Target, a bacterial DUF6876 domain-containing protein: MIDKIKLQAELKHFTGSEQIFYNPLFPKFRYTEGIKFLAQETHCYWLLDFIFINQHCEEIRNTPFQVWKLKVAQDHTATLSVEDGNCNEVKLFKIDYTDFPLEQFDLWFIEGTLILPSEY

Starting nanobody, numbered sequentially along the chain: ELQLVESGGGLVQAGGSLTVSCAASGDIFSILLMGWSRQAPGKERELVAEITSSGRTNYADTVKGRFTISRDNAKNTLYLQMNSLKPEDTAMYYCAAFYESSSGETYLHWGQGTQVTVSG

A model of the two together, with the target as the first chain:
């Protein structure tokens, strides 16, 4: 299983990105080296897909700076919320299962690119 | 509320083939994306394949060329044809659906899984 302390320490090293990646199902959207590392280490590509597919929602699409907040419960259920850059909740989602290893985690989606906050 | 029921799992010899299916039912407006993930004992759930309502597909590198995902939109049924099976393909295979309610909310829902066991 994943060492949470080691994962969090490694994520802090991603302070920018030289390469940009995409899922061919969502060709308009991109993600950074830090997001790729997260997805590979935690197997959370479903979370990337969830964020990208929800860009069809007008309220979310019209929010140019999105803060996505994942909160994971001990029973492996989770909530995922998206806020604007002023902490106003735009939408809240229930996730019926995840094995994501951290109890809370934030991802930023800025003008079509998903990043770690440390990469801003 | 969405219901996802997987079937078709079983025991198969290495080099063999198997099809698993996932039937979606319930009070749903549209299914935006469906996919298969798998979980071997002691490991996290990993993405295998996904397909959009328009038929665009994405596969994990470990299954490209061997597995084919398809869906029947009229029946809301997802299929995974698995060929050239290897012992490392042994896992519980979970169906996932990203679906939209009539109120415009998006959900991620997982099925209960179907076991695929590949013996050498």
């Amino acid at each position: 299983m994943i060492d949470k302390i080691k994962l969090q320490a490694e994520l802090k090293h991603f302070t920018g990105s030289e390469q940009i990646f995409y899922n061919p199902l969502f060709p308009k959207f991109r993600y950074t080296e830090g997001i790729k590392f997260l997805a590979q280490e935690t197997h959370c590509y479903w979370l990337l897909d969830f964020i990208f597919i929800n860009q069809h929602c007008e309220e979310i699409r019209n929010t140019p700076f999105q803060v996505w907040k994942l909160k994971v419960a001990q029973d492996h259920t989770a909530t995922l919320s998206v806020e604007d850059g002023n902490c106003n909740e735009v939408k809240l989602f229930k996730i019926d299962y995840t094995d994501f290893p951290l109890e809370q985690f934030d991802l930023w989606f800025i003008e079509g690119t998903l990043i770690l906050p440390s990469e801003y | 509320e969405l219901q996802l029921v997987e079937s078709g799992g079983g025991l198969v010899q290495a080099g063999g083939s198997l099809t698993v299916s996932c039937a979606a039912s319930g009070d749903i407006f549209s299914i935006l994306l469906m996919g298969w993930s798998r979980q071997a004992p002691g490991k996290e759930r990993e993405l295998v394949a996904e397909i959009t309502s328009s038929g665009r597909t994405n596969y994990a590198d470990t299954v490209k060329g061997r597995f084919t995902i398809s869906r029947d939109n009229a029946k809301n049924t997802l299929y995974l044809q698995m060929n050239s099976l290897k012992p490392e393909d042994t896992a519980m295979y979970y169906c996932a659906a990203f679906y939209e309610s009539s109120s415009g909310e998006t959900y991620l829902h997982w099925g209960q899984g179907t076991q695929v066991t590949v013996s050498g």

All structures and binding outcomes here are computed, and none has been measured.

The first mutant changes binder asparagine 58 to serine and is predicted to be neutral. In CDR2, Asn58 rests against the target's Pro24 and Leu25. Serine keeps only Leu25, and binder Glu50 loses its hydrogen bond to target Asn23, apparently at little cost. The starting design remains the current lead.

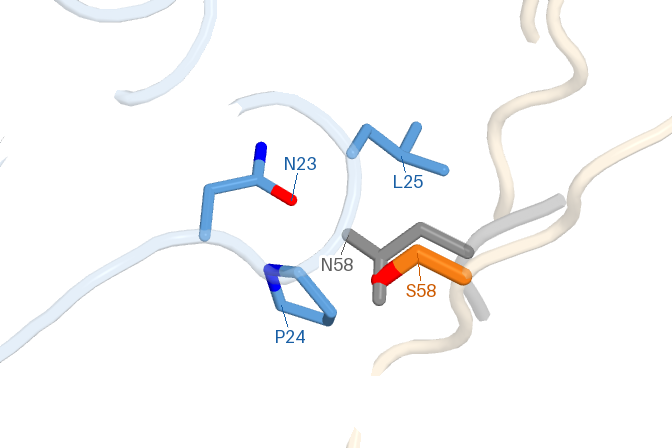
Asparagine 58 to serine beside target Asn23, Pro24 and Leu25, with the old side chain gray, the new one orange and target residues blue. Here and below, any dashes link polar atoms that lie close in one sampled model; the text counts only contacts that most of the models share.

Changing glutamate 50 to isoleucine in CDR2 makes predicted binding far weaker. Glu50 hydrogen-bonds to target Asn23 and touches Leu25, though it sits near the like-charged Asp49. The mutant cannot be placed reliably, which suggests that a polar group here matters more than relief from repulsion.

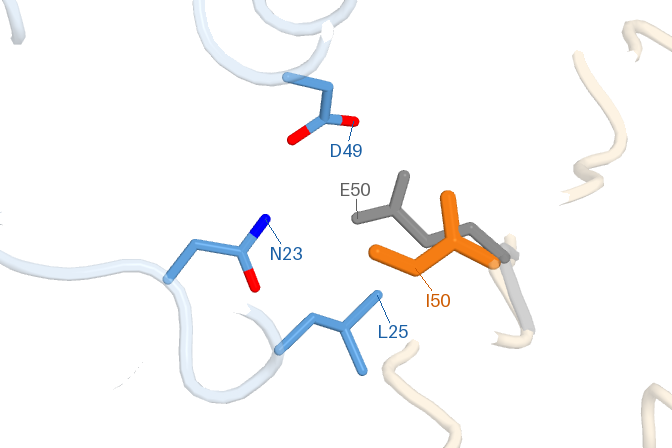
Glutamate 50 to isoleucine, overlaid on the earlier pose, with target Asn23, Leu25 and Asp49.

With phenylalanine 98 changed to isoleucine in CDR3, the modelled interaction gets stronger. Both side chains lie against the target's helical Asp49, Phe50 and Ile53, and binder Leu108 now also reaches target Ile95. The smaller hydrophobic group may let the loop settle more closely. This mutant becomes the current lead.

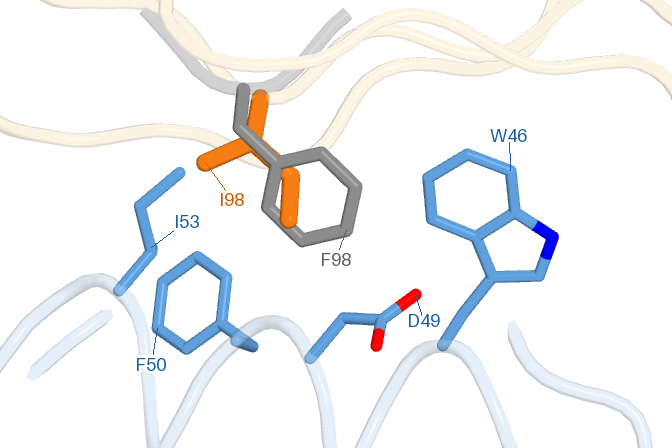
Phenylalanine 98 to isoleucine, with target Trp46, Asp49, Phe50 and Ile53.

Leucine 33 to histidine, in CDR1, is predicted to be strongly deleterious. Leu33 sits against target Asp49, whereas histidine yields no dependable binding arrangement. A polar ring might seem a good partner for aspartate, but it probably fits poorly among the surrounding hydrophobic residues.

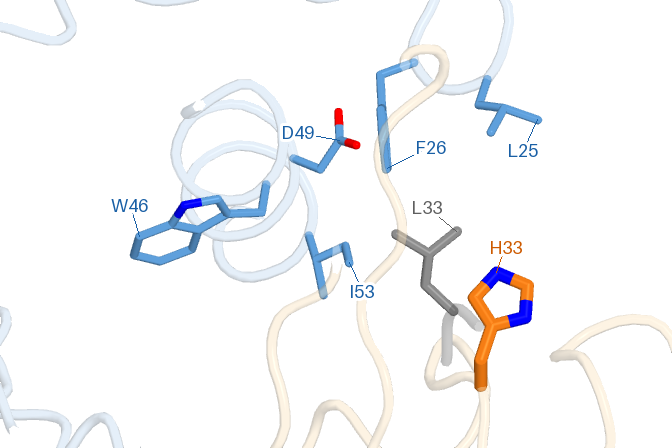
Leucine 33 to histidine, with target Leu25, Phe26, Trp46, Asp49 and Ile53.

The threonine 106 to tyrosine mutant underperforms in silico. In CDR3, Thr106 contacts target Phe50 and Asn54 and hydrogen-bonds to the latter. Tyrosine trades these for Phe93 on a target strand, perhaps because its ring cannot fit beside the helix.

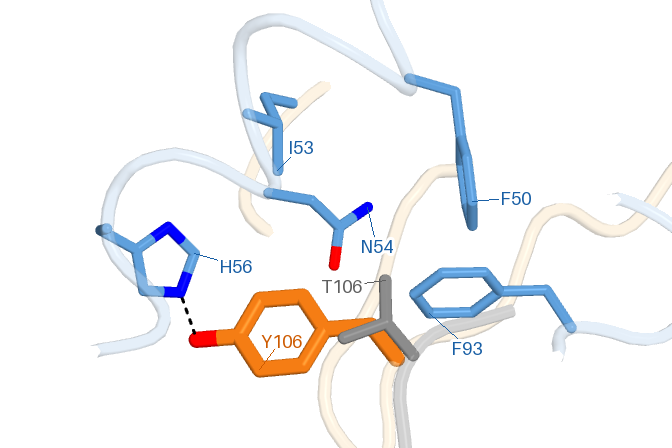
Threonine 106 to tyrosine, with target Phe50, Asn54 and Phe93.

Arginine 56 to tryptophan, paired with leucine 108 to alanine, leaves predicted binding much weaker. In CDR2, Arg56 hydrogen-bonds to the backbone of target Pro24 and Leu25, while Leu108 in CDR3 nestles against target Trp46, Phe50 and Ile95. The mutant has no reliable placement. Lost hydrophobic bulk at 108 is a plausible cause, but the two effects cannot be separated.

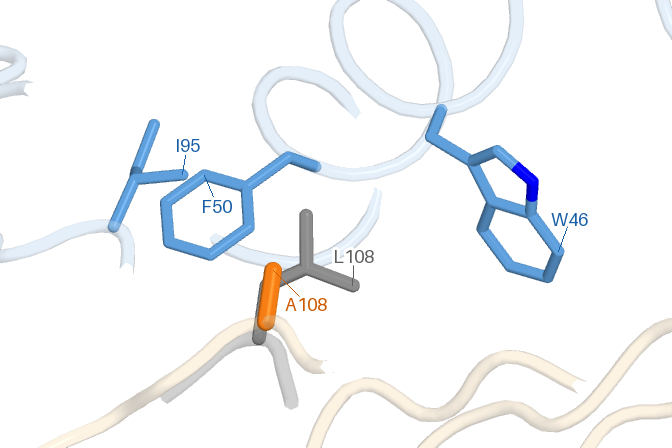
Leucine 108 to alanine, with target Trp46, Phe50 and Ile95.

Combining isoleucine 98 to aspartate with leucine 108 to phenylalanine is predicted to be highly deleterious. Both original residues touch target Phe50 and its neighbors, and no convincing complex forms without them. Aspartate would bring a like charge toward target Asp49, and phenylalanine could crowd Trp46, so either change or both may be responsible.

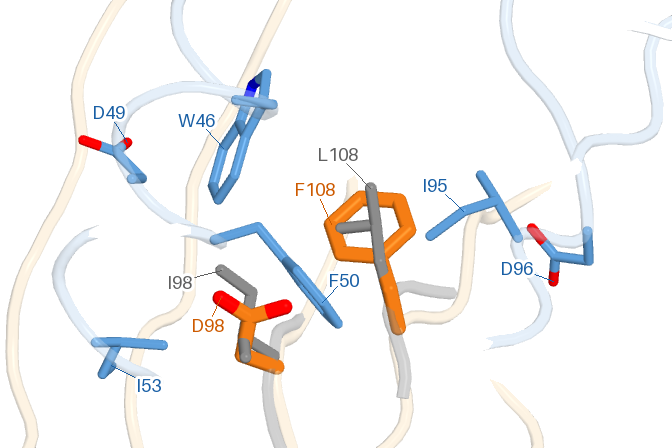
Isoleucine 98 to aspartate and leucine 108 to phenylalanine, overlaid on the earlier pose, with target Trp46, Asp49, Phe50 and Ile95.

The next mutant changes leucine 33 to isoleucine and glutamate 105 to glutamine, and the modelled interaction gets much weaker. Leu33 leans on target Asp49, while Glu105 in CDR3 only grazes target Lys91. The mutant's docking is uncertain, and this pair alone does not show which change matters.

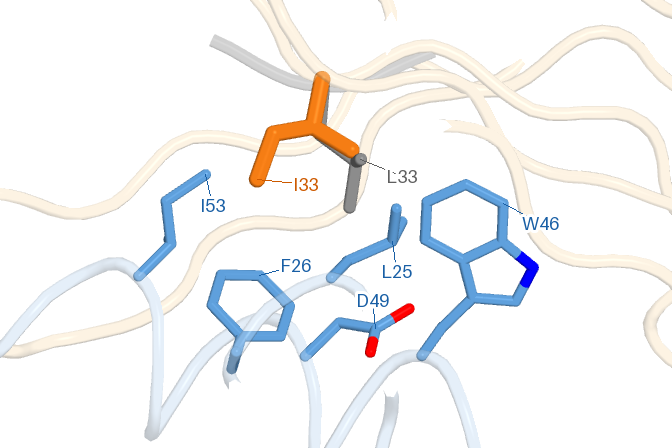
Leucine 33 to isoleucine, overlaid on the earlier pose, with target Phe26, Asp49 and Ile53.

Glutamate 50 to tyrosine weakens predicted binding. The nanobody adopts a different pose, with Tyr50 against target Leu25, Phe26 and Ile53 and hydrogen-bonded to His56 instead of Asn23. The ring finds new partners, but seemingly at the expense of a more favorable overall arrangement.

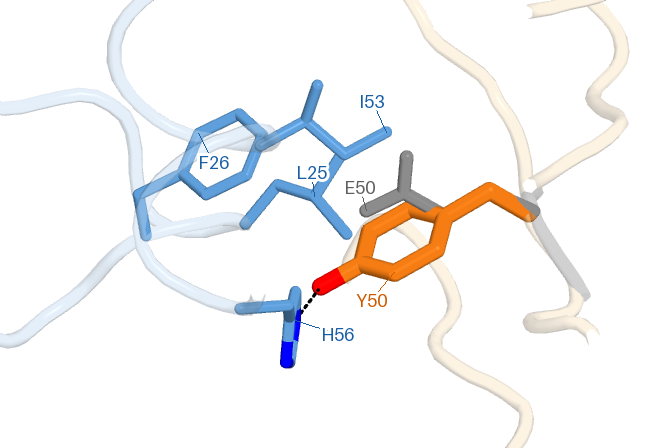
Glutamate 50 to tyrosine, with the old binder overlaid on the new pose, beside target Leu25, Phe26, Ile53 and His56.

The leucine 108 to lysine mutant underperforms badly in silico. Leucine's fit against target Trp46, Phe50 and Ile95 gives way to a complex that cannot be modelled with confidence. The likely reason is the cost of burying a charge in this hydrophobic patch.

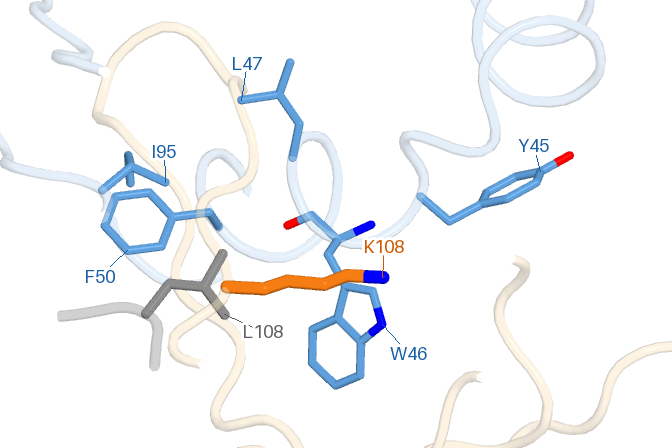
Leucine 108 to lysine, overlaid on the earlier pose, with target Trp46, Phe50 and Ile95.

Leucine 33 to isoleucine, now on its own, makes predicted binding far weaker. No trustworthy pose remains, so this change is enough to account for the earlier result with Gln105. Isoleucine matches leucine in size but branches nearer the backbone, suggesting that the fit against target Asp49 depends on shape.

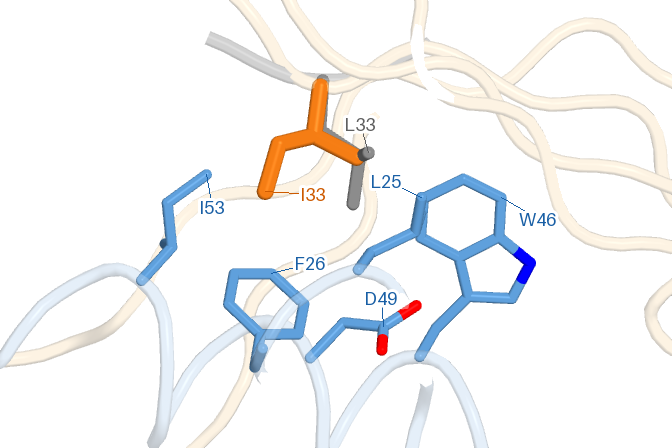
Leucine 33 to isoleucine, overlaid on the earlier pose, with target Leu25, Trp46 and Asp49.

Changing leucine 32 to alanine in CDR1 is predicted to be severely deleterious. Leu32 meets target Ile53, and the mutant finds no well-defined position. Alanine's methyl group is probably too short to maintain this hydrophobic contact.

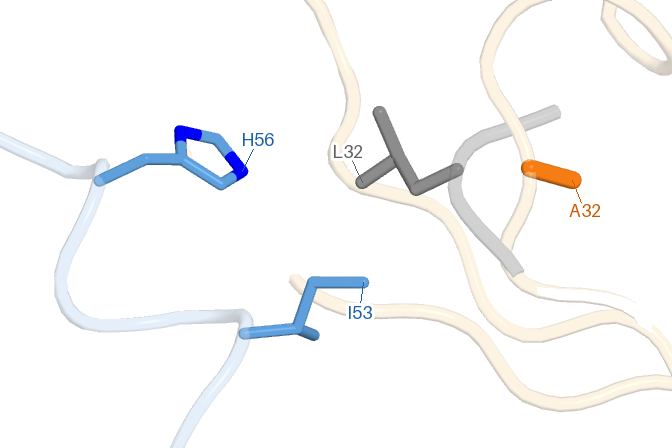
Leucine 32 to alanine, overlaid on the earlier pose, with target Ile53 and His56.

With glutamate 50 to glutamine and isoleucine 98 back to phenylalanine, the modelled interaction gets far weaker. Gln50 hydrogen-bonds to target Asp49 rather than Asn23, and Phe98 adds target Trp46. The pose shifts, separating binder Leu33 from target Asp49 and binder Glu46 from target His43. Phenylalanine is already the less favored residue at 98, so glutamine's share is uncertain.

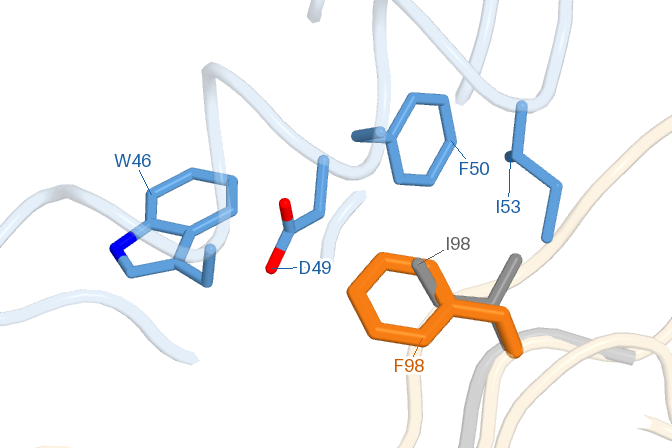
Isoleucine 98 to phenylalanine, with target Trp46, Asp49, Phe50 and Ile53.

Threonine 106 to phenylalanine underperforms by a wide margin in silico. The ring touches target His56 in place of Phe50 and Asn54, and it cannot supply threonine's hydrogen bond. Binder Leu108 also loses target Ile95, and binder Glu44 comes close to the like-charged target Asp99, hinting at a wider disturbance.

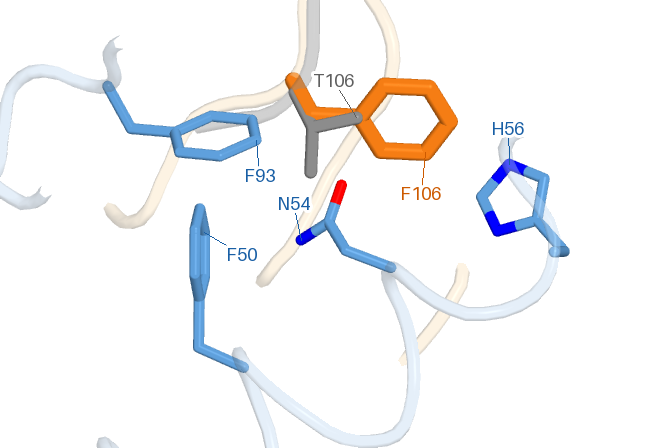
Threonine 106 to phenylalanine, with target Phe50, Asn54, His56 and Phe93.

Threonine 52 to isoleucine, in CDR2, is predicted to be beneficial. Contact with target Leu25 persists, and binder Leu33 gains target Phe26. Isoleucine keeps threonine's branching without the hydroxyl, which plausibly suits this hydrophobic stretch of loop. The current lead now carries Ile52 and Ile98.

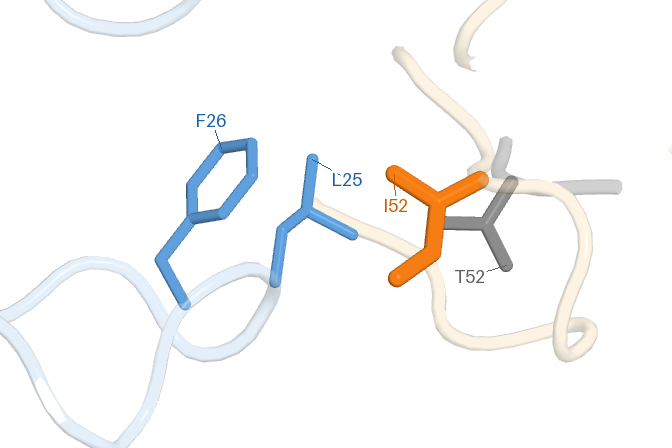
Threonine 52 to isoleucine, with target Leu25 and Phe26.

After changing threonine 106 to proline, predicted binding is much weaker. Proline touches target Phe93 instead of Phe50 and Asn54. Binder Leu33 gains target Ile53, but binder Glu100 loses its hydrogen bond to target His56. Proline's rigid backbone, which has no amide hydrogen, may distort CDR3.

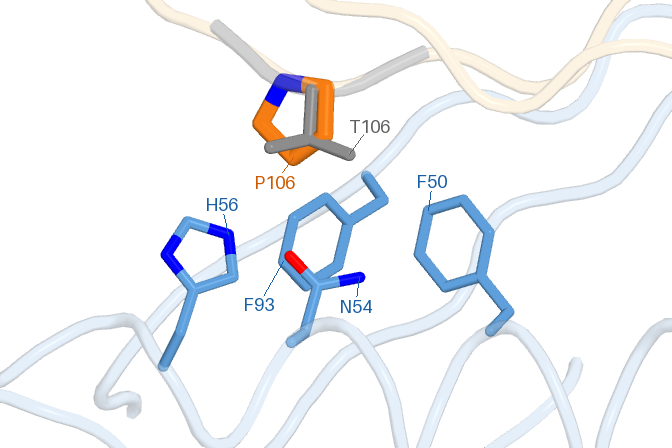
Threonine 106 to proline, with target Phe50, Asn54, His56 and Phe93.

Leucine 33 to phenylalanine greatly weakens the modelled interaction. Phe33 keeps target Asp49 but cedes Phe26 to binder Ile52, and binder Glu44 replaces Glu46 against target His43. Binder Ile98 loses target Asp49, and Thr106 loses its hydrogen bond to target Asn54. The larger ring appears to push its neighbors out of place.

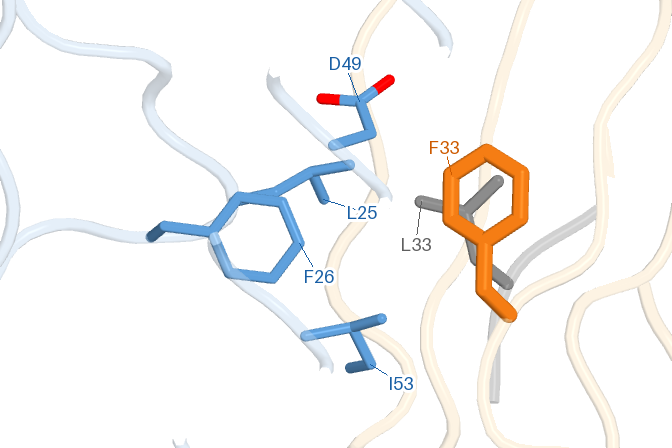
Leucine 33 to phenylalanine, with target Leu25, Phe26, Asp49 and Ile53.

A mutant combining arginine 56 to leucine with threonine 106 to glycine outperforms the current lead in silico. Leu56 gives up arginine's hydrogen bonds and only brushes target Leu25. Gly106 leaves the target helix to form a backbone-to-backbone hydrogen bond with Lys94.

New hydrogen bonds also link binder Asn58 to target Asn23 and the backbone of binder Gly104 to target Lys91. Binder Glu44 gains target His43, while Leu33 and Ile98 lose target Phe26 and Asp49, respectively. Glycine's flexibility may help CDR3 align with the target strand, though neither change is tested alone. Both are carried forward.

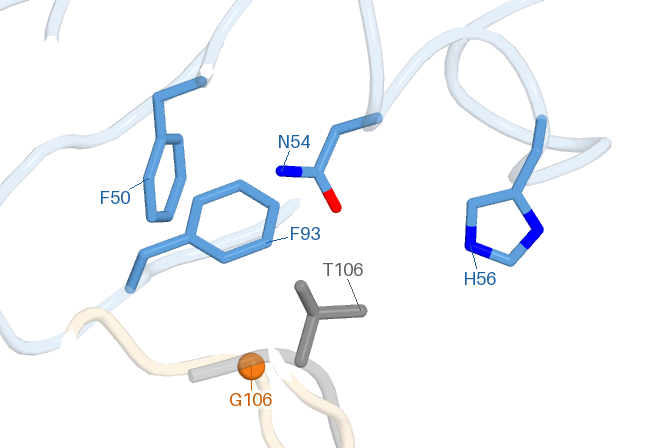
Threonine 106 to glycine, with target Phe50, Asn54, His56 and Phe93.

The best design overall carries Ile52, Leu56, Ile98 and Gly106. Its predicted binding is far stronger than that of the starting nanobody, and its interface is modelled with confidence.

Final sequence: ELQLVESGGGLVQAGGSLTVSCAASGDIFSILLMGWSRQAPGKERELVAEIISSGLTNYADTVKGRFTISRDNAKNTLYLQMNSLKPEDTAMYYCAAIYESSSGEGYLHWGQGTQVTVSG

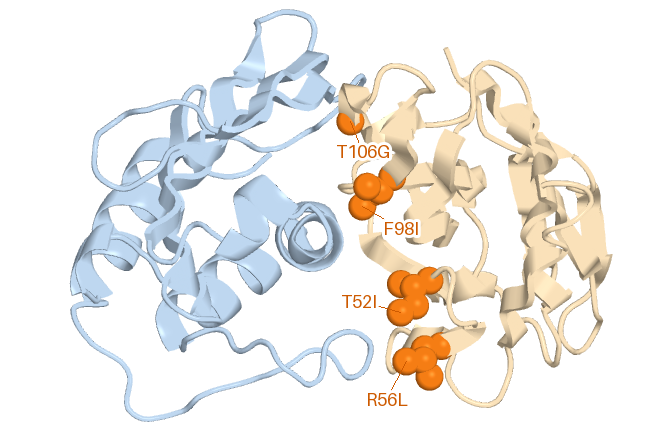
The whole final complex, with the target pale blue, the binder pale orange and side chains that differ from the start as orange spheres.

For this target, the predictions favor aliphatic side chains of closely matched shape against the helical face of Trp46, Asp49, Phe50 and Ile53. On the binder, that means leucine at 32, 33 and 108 and isoleucine at 98. Beside the target's Asn23 and Leu25, they favor glutamate at binder position 50, despite the nearby negative charge, and isoleucine at 52. Position 58 tolerates serine, and 56 accepts leucine, at least alongside Gly106.

The favored model also runs CDR3 along the target's Lys91 to Asp96 stretch, using backbone hydrogen bonds from binder Gly104, Gly106 and Leu108, with Tyr107 and His109 packed alongside. Binder Glu100 hydrogen-bonds to target His56, and framework residues Glu44, Arg45 and Trp110 extend the interface around target Tyr97 and Asp99.

The predictions disfavor shortening binder Leu32, reshaping Leu33 even to isoleucine, replacing Glu50 with a hydrophobic or aromatic residue, placing an aromatic ring or proline at 106, and putting a positive charge at 108.